Client: What is the target?

Consultant: A PilZ domain-containing protein from Alphaproteobacteria, possibly just one domain of it. The site spans its residues 40–45, 60–64, 87, 89 and 90. Every structure and effect here comes from a computed prediction of the interface, not a measurement.

Client: The target's sequence is: MTTSSVKKGAEKIQSIREGLSYMRAHKRRTVVWPATFYVANFEFSSTLYDISLSGIRIKLPLPLANGTEASVKIRNKVQLKARVVWHAGEFLGLQFIDDADEVRDALGDMATGLY

My starting nanobody, numbered sequentially, is: QVQLVESGGGLVQAGGSLRLSCAASGFTISNSVGYWYRQAPGKEREWVAAIFAPGGATRYADSVKGRFTISRDNAKNTVYLQMNSLKPEDTAVYYCNVARNFRSDGGGEYWGQGTQVTVSA

This is the structural model for those sequences.
Amino acid sequence: MTTSSVKKGAEKIQSIREGLSYMRAHKRRTVVWPATFYVANFEFSSTLYDISLSGIRIKLPLPLANGTEASVKIRNKVQLKARVVWHAGEFLGLQFIDDADEVRDALGDMATGLY
Amino acid sequence: QVQLVESGGGLVQAGGSLRLSCAASGFTISNSVGYWYRQAPGKEREWVAAIFAPGGATRYADSVKGRFTISRDNAKNTVYLQMNSLKPEDTAVYYCNVARNFRSDGGGEYWGQGTQVTVSA
């Protein structure tokens, strides 16, 4: 492991921590919605368990590296780009790539009550 | 035709080991996602382990971390679950589940028929 590799790892960890802090700042709504998760030419049926303007938590025990970019189609209505930010048990935590205003516009009525 | 055939289950005493195999035919697992699930009598099916073929990343349920290892052998087209330090609470039917890459293999998720693991005290 070179010095460059160690520094790159530390910067990636810091970026993940910053993304998690951003996600905690947005109001979350508990849901049970169907979702389709797209990554690396794979398509997975999954279930979305909470949503905010910054991200979602889906039930999908897929071992992806944090920072992996993907997209999610929510309720077969809107597809949003996201990145993997954490794992816990069978769950993936995803941060939307678009900002909160863009996400609100895309979600339409699904964004009711989200800040 | 796509088939998954599980094997390696059986009866073993607590503290023992078993290796489960999930042999795939009709597609190549080298670009697929492999999972193991289990279902004990009267309980809901629970996830045990996952392996993402691209990159080989793995994840495990907390209840099996450090004891179970998921792996694959692309030459044999097989996903494995090595189960060590087995406990009576590991008693269940174990299911292999594979998700195929839709670009290279046409997609879809497939399940095996299951293999019984019984751990006696």

Does it bind better with A53I/A99L?

Consultant: Yes, it is predicted to. In CDR3, Leu99 rests against target Phe44 as alanine does, probably covering more of the ring. Ile53 in CDR2 makes no lasting contact. Elsewhere, binder Tyr37 gains a hydrogen bond to target Glu90, and binder Phe52 reaches target Phe44. This mutant becomes the template.

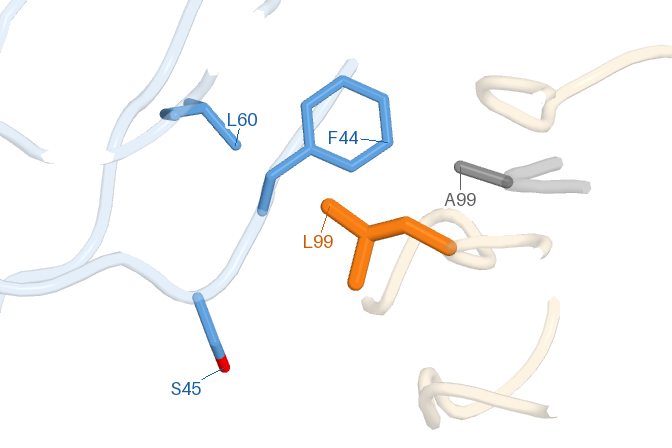
A99L beside target Phe44, Ser45 and Leu60, with the old side chain gray, the new one orange and the target blue. In every panel, a dashed line is a polar contact in that particular model; some don't hold up in repeat predictions, and the text doesn't count them.

Client: I'm worried Y35K/R100G might wreck binding. Should I be?

Consultant: Yes, binding is predicted to worsen sharply, with no reliable docking. Lysine replaces a CDR1 ring lying against target Pro61. Arg100 only grazes the target, but glycine there might loosen CDR3. Either could be responsible.

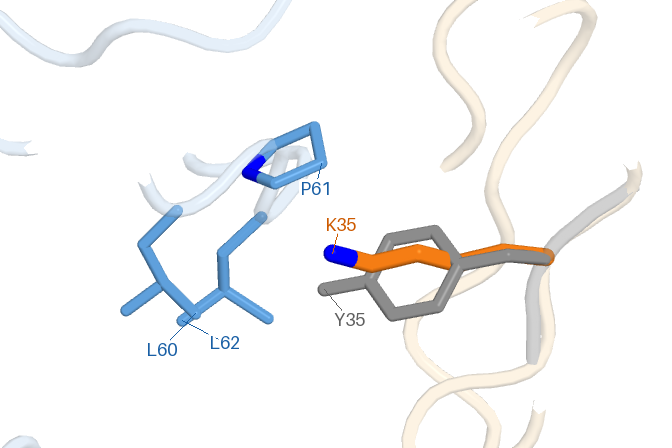
Y35K, overlaid on the template's pose, near target Leu60, Pro61 and Leu62.

Client: How does N101S/E109D change affinity?

Consultant: It probably lowers it greatly, and the binder's placement becomes uncertain. In the template's CDR3, Asn101 touches target Phe42 and hydrogen-bonds to the backbone of target Glu43, while Glu109 has no stable contact. Serine may be too short to do asparagine's job.

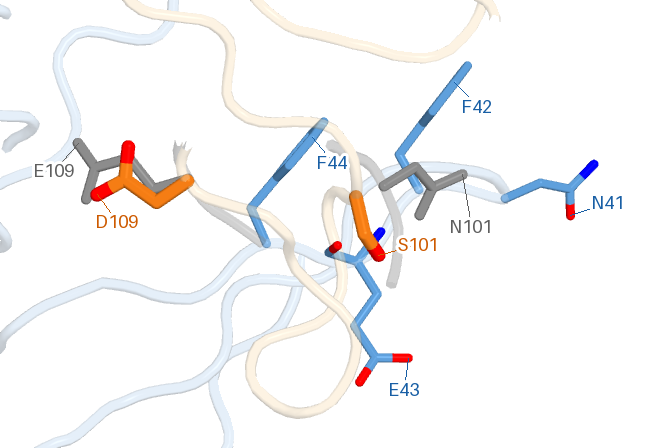
N101S/E109D, overlaid on the template's pose, with target Asn41 through Phe44.

Client: Is binding better with V33A/N101G?

Consultant: No, it is predicted to be worse. In CDR1, Ala33 keeps valine's contact with target Phe44 but loses Leu62. Gly101 bonds to target Glu43 backbone to backbone, but gives up Phe42. Both smaller residues seem to leave greasy surface uncovered.

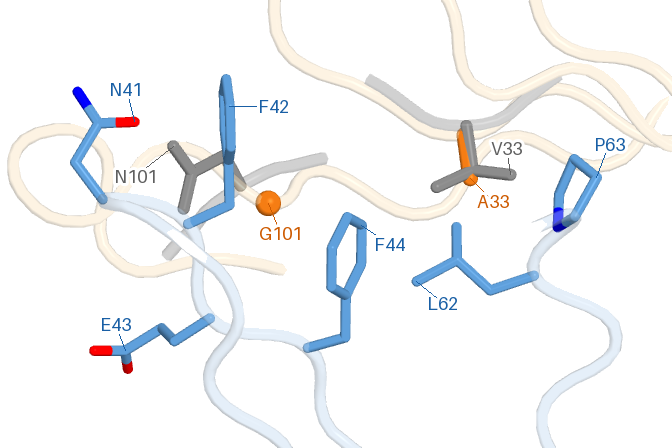
V33A/N101G with target Phe42, Glu43, Phe44 and Leu62.

Client: Should I worry about A57V/R59T?

Consultant: Yes, expect weaker binding. Both CDR2 positions still touch target Pro63, but the short Thr59 loses arginine's packing and hydrogen bond with target His87. Val57 finds no new partner to compensate.

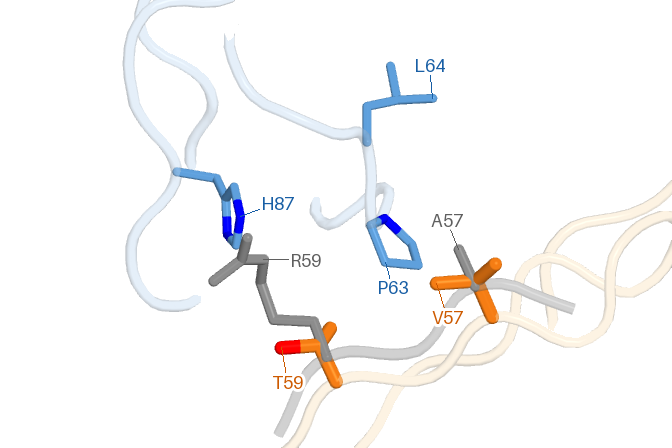
A57V/R59T near target Pro63, Leu64 and His87.

Client: What does R59H/R103K do to affinity?

Consultant: It probably lowers it. His59 keeps target Pro63 and hydrogen-bonds to the backbone of Gly89, but it too loses His87, which may matter more. In CDR3, Lys103 lies against target Glu43 as arginine does, while neighboring Phe102 leaves target Ser45.

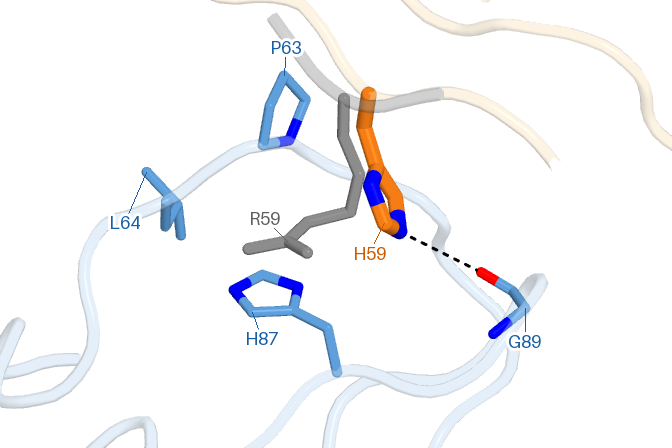
R59H near target Pro63, His87 and Gly89.

Client: Does the nanobody bind better with P54A/R59M?

Consultant: Yes, by prediction. Met59 gives up the hydrogen bond to target His87 but still touches it and Pro63, and adds Pro61 and Leu62. A long, flexible, nonpolar side chain plausibly suits this hydrophobic stretch. Ala54 keeps proline's contact with target Phe42, and binder Tyr35 gains a hydrogen bond to target Pro61's backbone. Both replacements join the template.

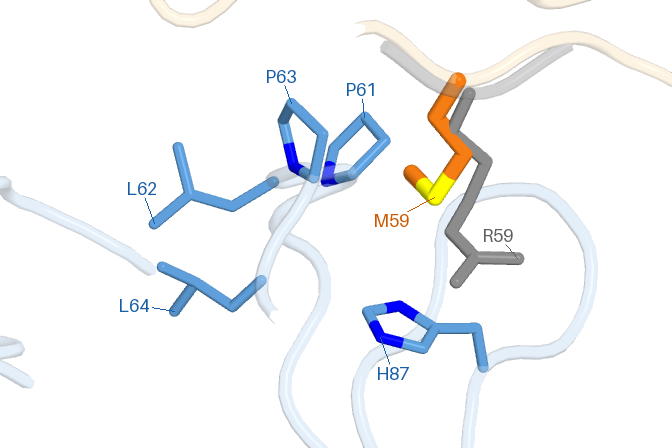
R59M with target Pro61, Leu62, Pro63 and His87.

Client: Could V33M/R100E wreck binding?

Consultant: Yes, a severe loss is predicted, with no dependable pose. Methionine may crowd the space Val33 fills against target Phe44 and Leu62. Glu100 reverses a charge near target Glu43, which might repel it.

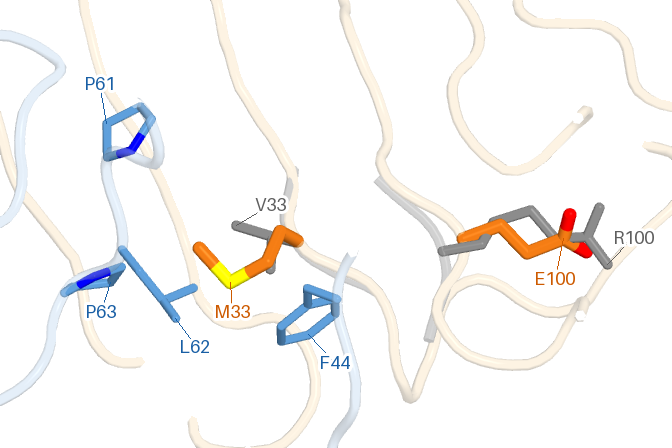
V33M/R100E, overlaid on the template's pose, with target Phe44, Pro61, Leu62 and Pro63.

Client: How does F52L/A57R affect affinity?

Consultant: It probably lowers it. In CDR2, Leu52 keeps target Phe42 and Pro63 but loses the ring's contacts with Phe44, Leu62 and Leu64. Arg57 extends beyond target Pro63 to Leu64 and Ala65, while binder Ala54 leaves target Phe42. The new contacts at the edge apparently don't repay the central losses.

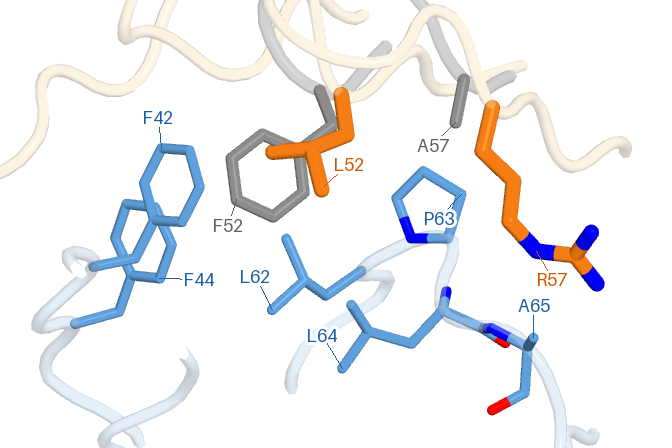
F52L/A57R with target Phe42, Phe44 and Leu62 through Ala65.

Client: Is binding stronger with F52Y/M59R?

Consultant: No, it is predicted to be far weaker. Tyr52 also loses target Phe44, Leu62 and Leu64, perhaps because its hydroxyl fits poorly among them. Arg59 hydrogen-bonds to target Gly89's backbone but surrenders methionine's contacts with Pro61 and Leu62. Binder Tyr35 and Phe102 lose their hydrogen bonds to the target's backbone too.

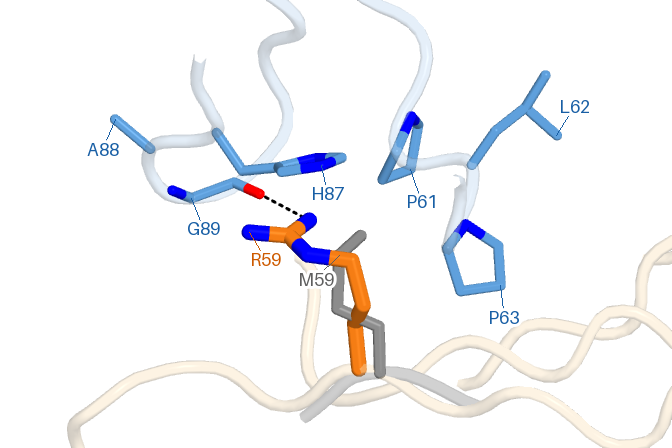
M59R with target Pro61, Leu62, Pro63, His87 and Gly89.

Client: I'm worried about Y35S/F52L. Should I be?

Consultant: No, it should enhance binding. Ser35 loses tyrosine's hydrogen bond and only brushes target Pro61, which binder Ala50 now touches. This time Leu52 holds target Phe42, Phe44, Leu62 and Pro63, losing only Leu64. Its fit evidently depends on its neighbors, and the smaller Ser35 may let the surfaces settle differently. This is the new template.

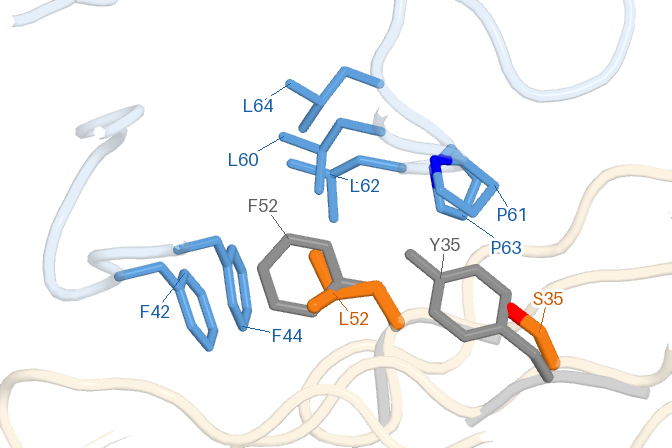
Y35S/F52L with target Phe42, Phe44 and Leu60 through Leu64.

Client: How does I51T/R100E change affinity?

Consultant: It probably lowers it steeply, leaving no credible pose. Binder Ile51 and Arg100 hardly touch the target, so contacts don't explain this. Every mutant replacing Arg100 fares badly, hinting that it supports CDR3, though it never changes alone.

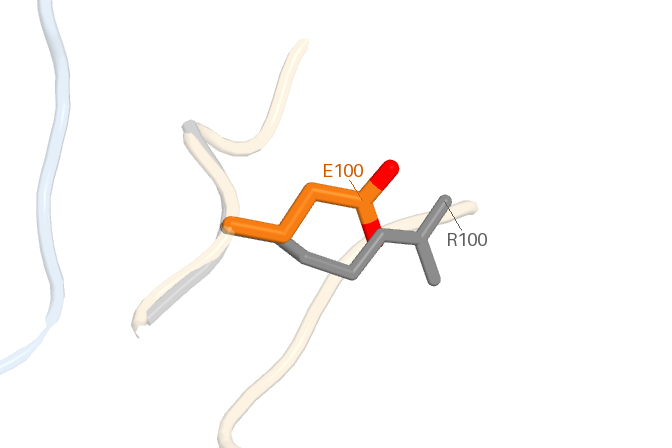
R100E, overlaid on the template's pose, with no target residue near enough to draw.

Client: Does the binder do better with N31D/T58S?

Consultant: No, predicted binding is about the same. Before and after, CDR1 position 31 skims target Phe42 and Phe44, and CDR2 position 58 skims Pro63. These peripheral spots seem to tolerate similar residues. The template stays.

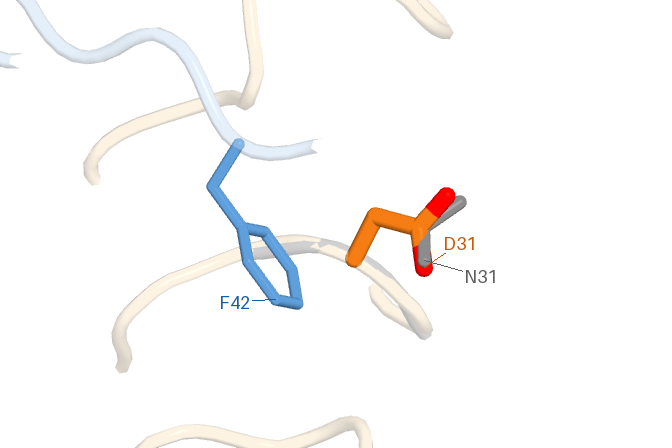
N31D near target Phe42.

Client: Might G55L/A57S ruin binding?

Consultant: No, it should improve it. In CDR2, Leu55 reaches target Phe42, where glycine offers no steady contact. Ser57 trades alanine's packing on target Pro63 for a hydrogen bond to its backbone. Either could help, and both enter the template.

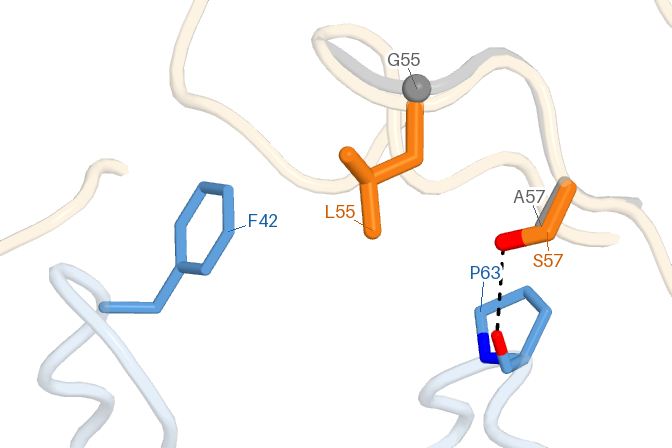
G55L/A57S with target Phe42 and Pro63.

Client: What does L99K/N101E do to affinity?

Consultant: It probably lowers it a great deal. Lys99 leaves target Phe44 for Leu60 and a hydrogen bond to Ser45's backbone. Glu101 keeps target Phe42 but loses Phe44 and asparagine's hydrogen bonds to the backbone of Asn41 and Glu43. Charges likely suit this aromatic patch poorly, and glutamate lacks asparagine's donor group.

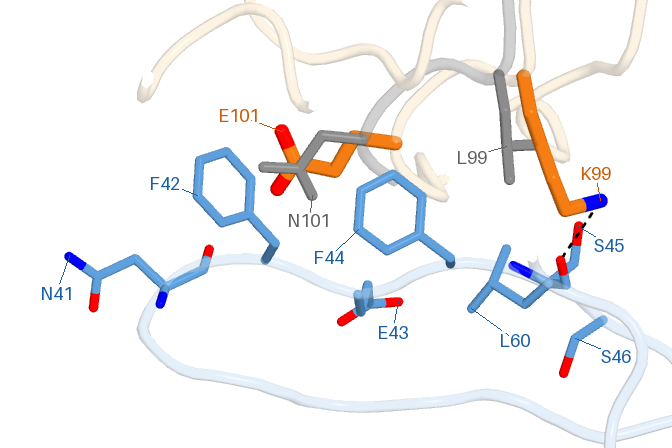
L99K/N101E with target Asn41 through Ser46, and Leu60.

Client: Is binding better with S57I/F102S?

Consultant: No, it is predicted to be much worse. Ile57 touches target Pro63 but cannot make serine's hydrogen bond. Ser102 keeps phenylalanine's packing and backbone pairing with target Glu43 and adds hydrogen bonds to it, yet binder Asn101 loses target Phe44. The ring may help position CDR3.

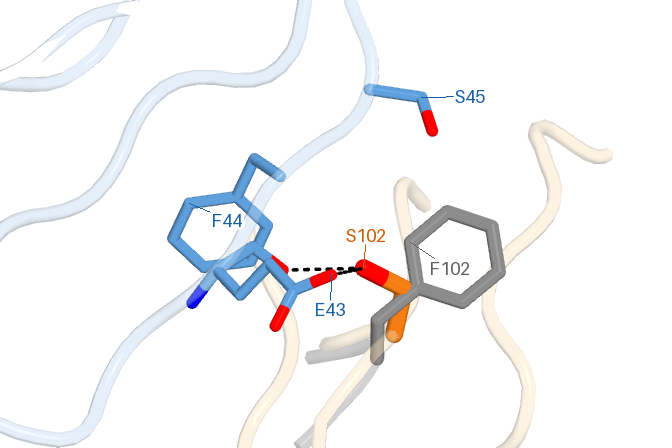
F102S with target Glu43, Phe44 and Ser45.

Client: Which design is best overall?

Consultant: The template carrying Y35S/F52L/A53I/A54 in place of proline, together with G55L/A57S/R59M/A99L. It has a confidently modelled interface and is predicted to bind far better than the start.

Its sequence is: QVQLVESGGGLVQAGGSLRLSCAASGFTISNSVGSWYRQAPGKEREWVAAILIALGSTMYADSVKGRFTISRDNAKNTVYLQMNSLKPEDTAVYYCNVLRNFRSDGGGEYWGQGTQVTVSA

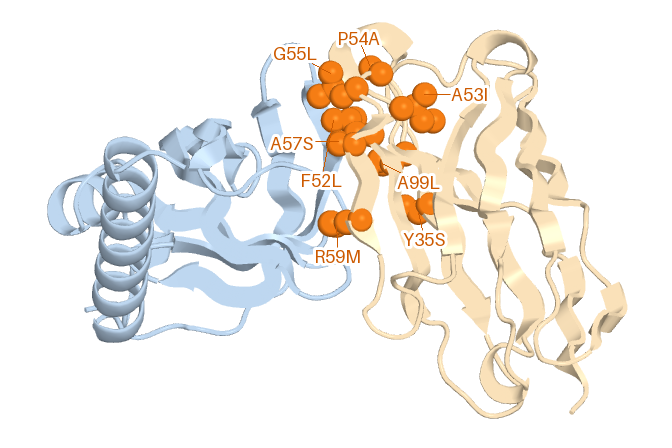
The final complex, with the target pale blue, the binder pale orange and side chains differing from the start as orange spheres.

Client: So what does this target want?

Consultant: The replacements come in pairs, so individual credit is inferred. The predictions favor nonpolar cover for target Phe42 and Phe44, supplied by binder Val33, Leu52, Ala54, Leu55 and Leu99. Along target Pro61 to Pro63 and His87, they favor a long, nonpolar Met59, with small Ser35 and Ala50 and the framework's Trp47 near Pro61.

Polar groups do best with a partner: binder Ser57 with target Pro63's backbone, binder Asn101 with the backbone of target Asn41 and Glu43, and binder Tyr37 with target Glu90. Keep binder Phe102 paired with target Glu43, and keep Arg100 despite its slight contact.

In the binder, the predictions argue against charges at 35, 99 and 101, shrinking 101 or 102, resizing Val33, tyrosine at 52, bulk at 57 and shorter polar residues at 59. Extra hydrogen bonds don't appear to make up for lost hydrophobic packing.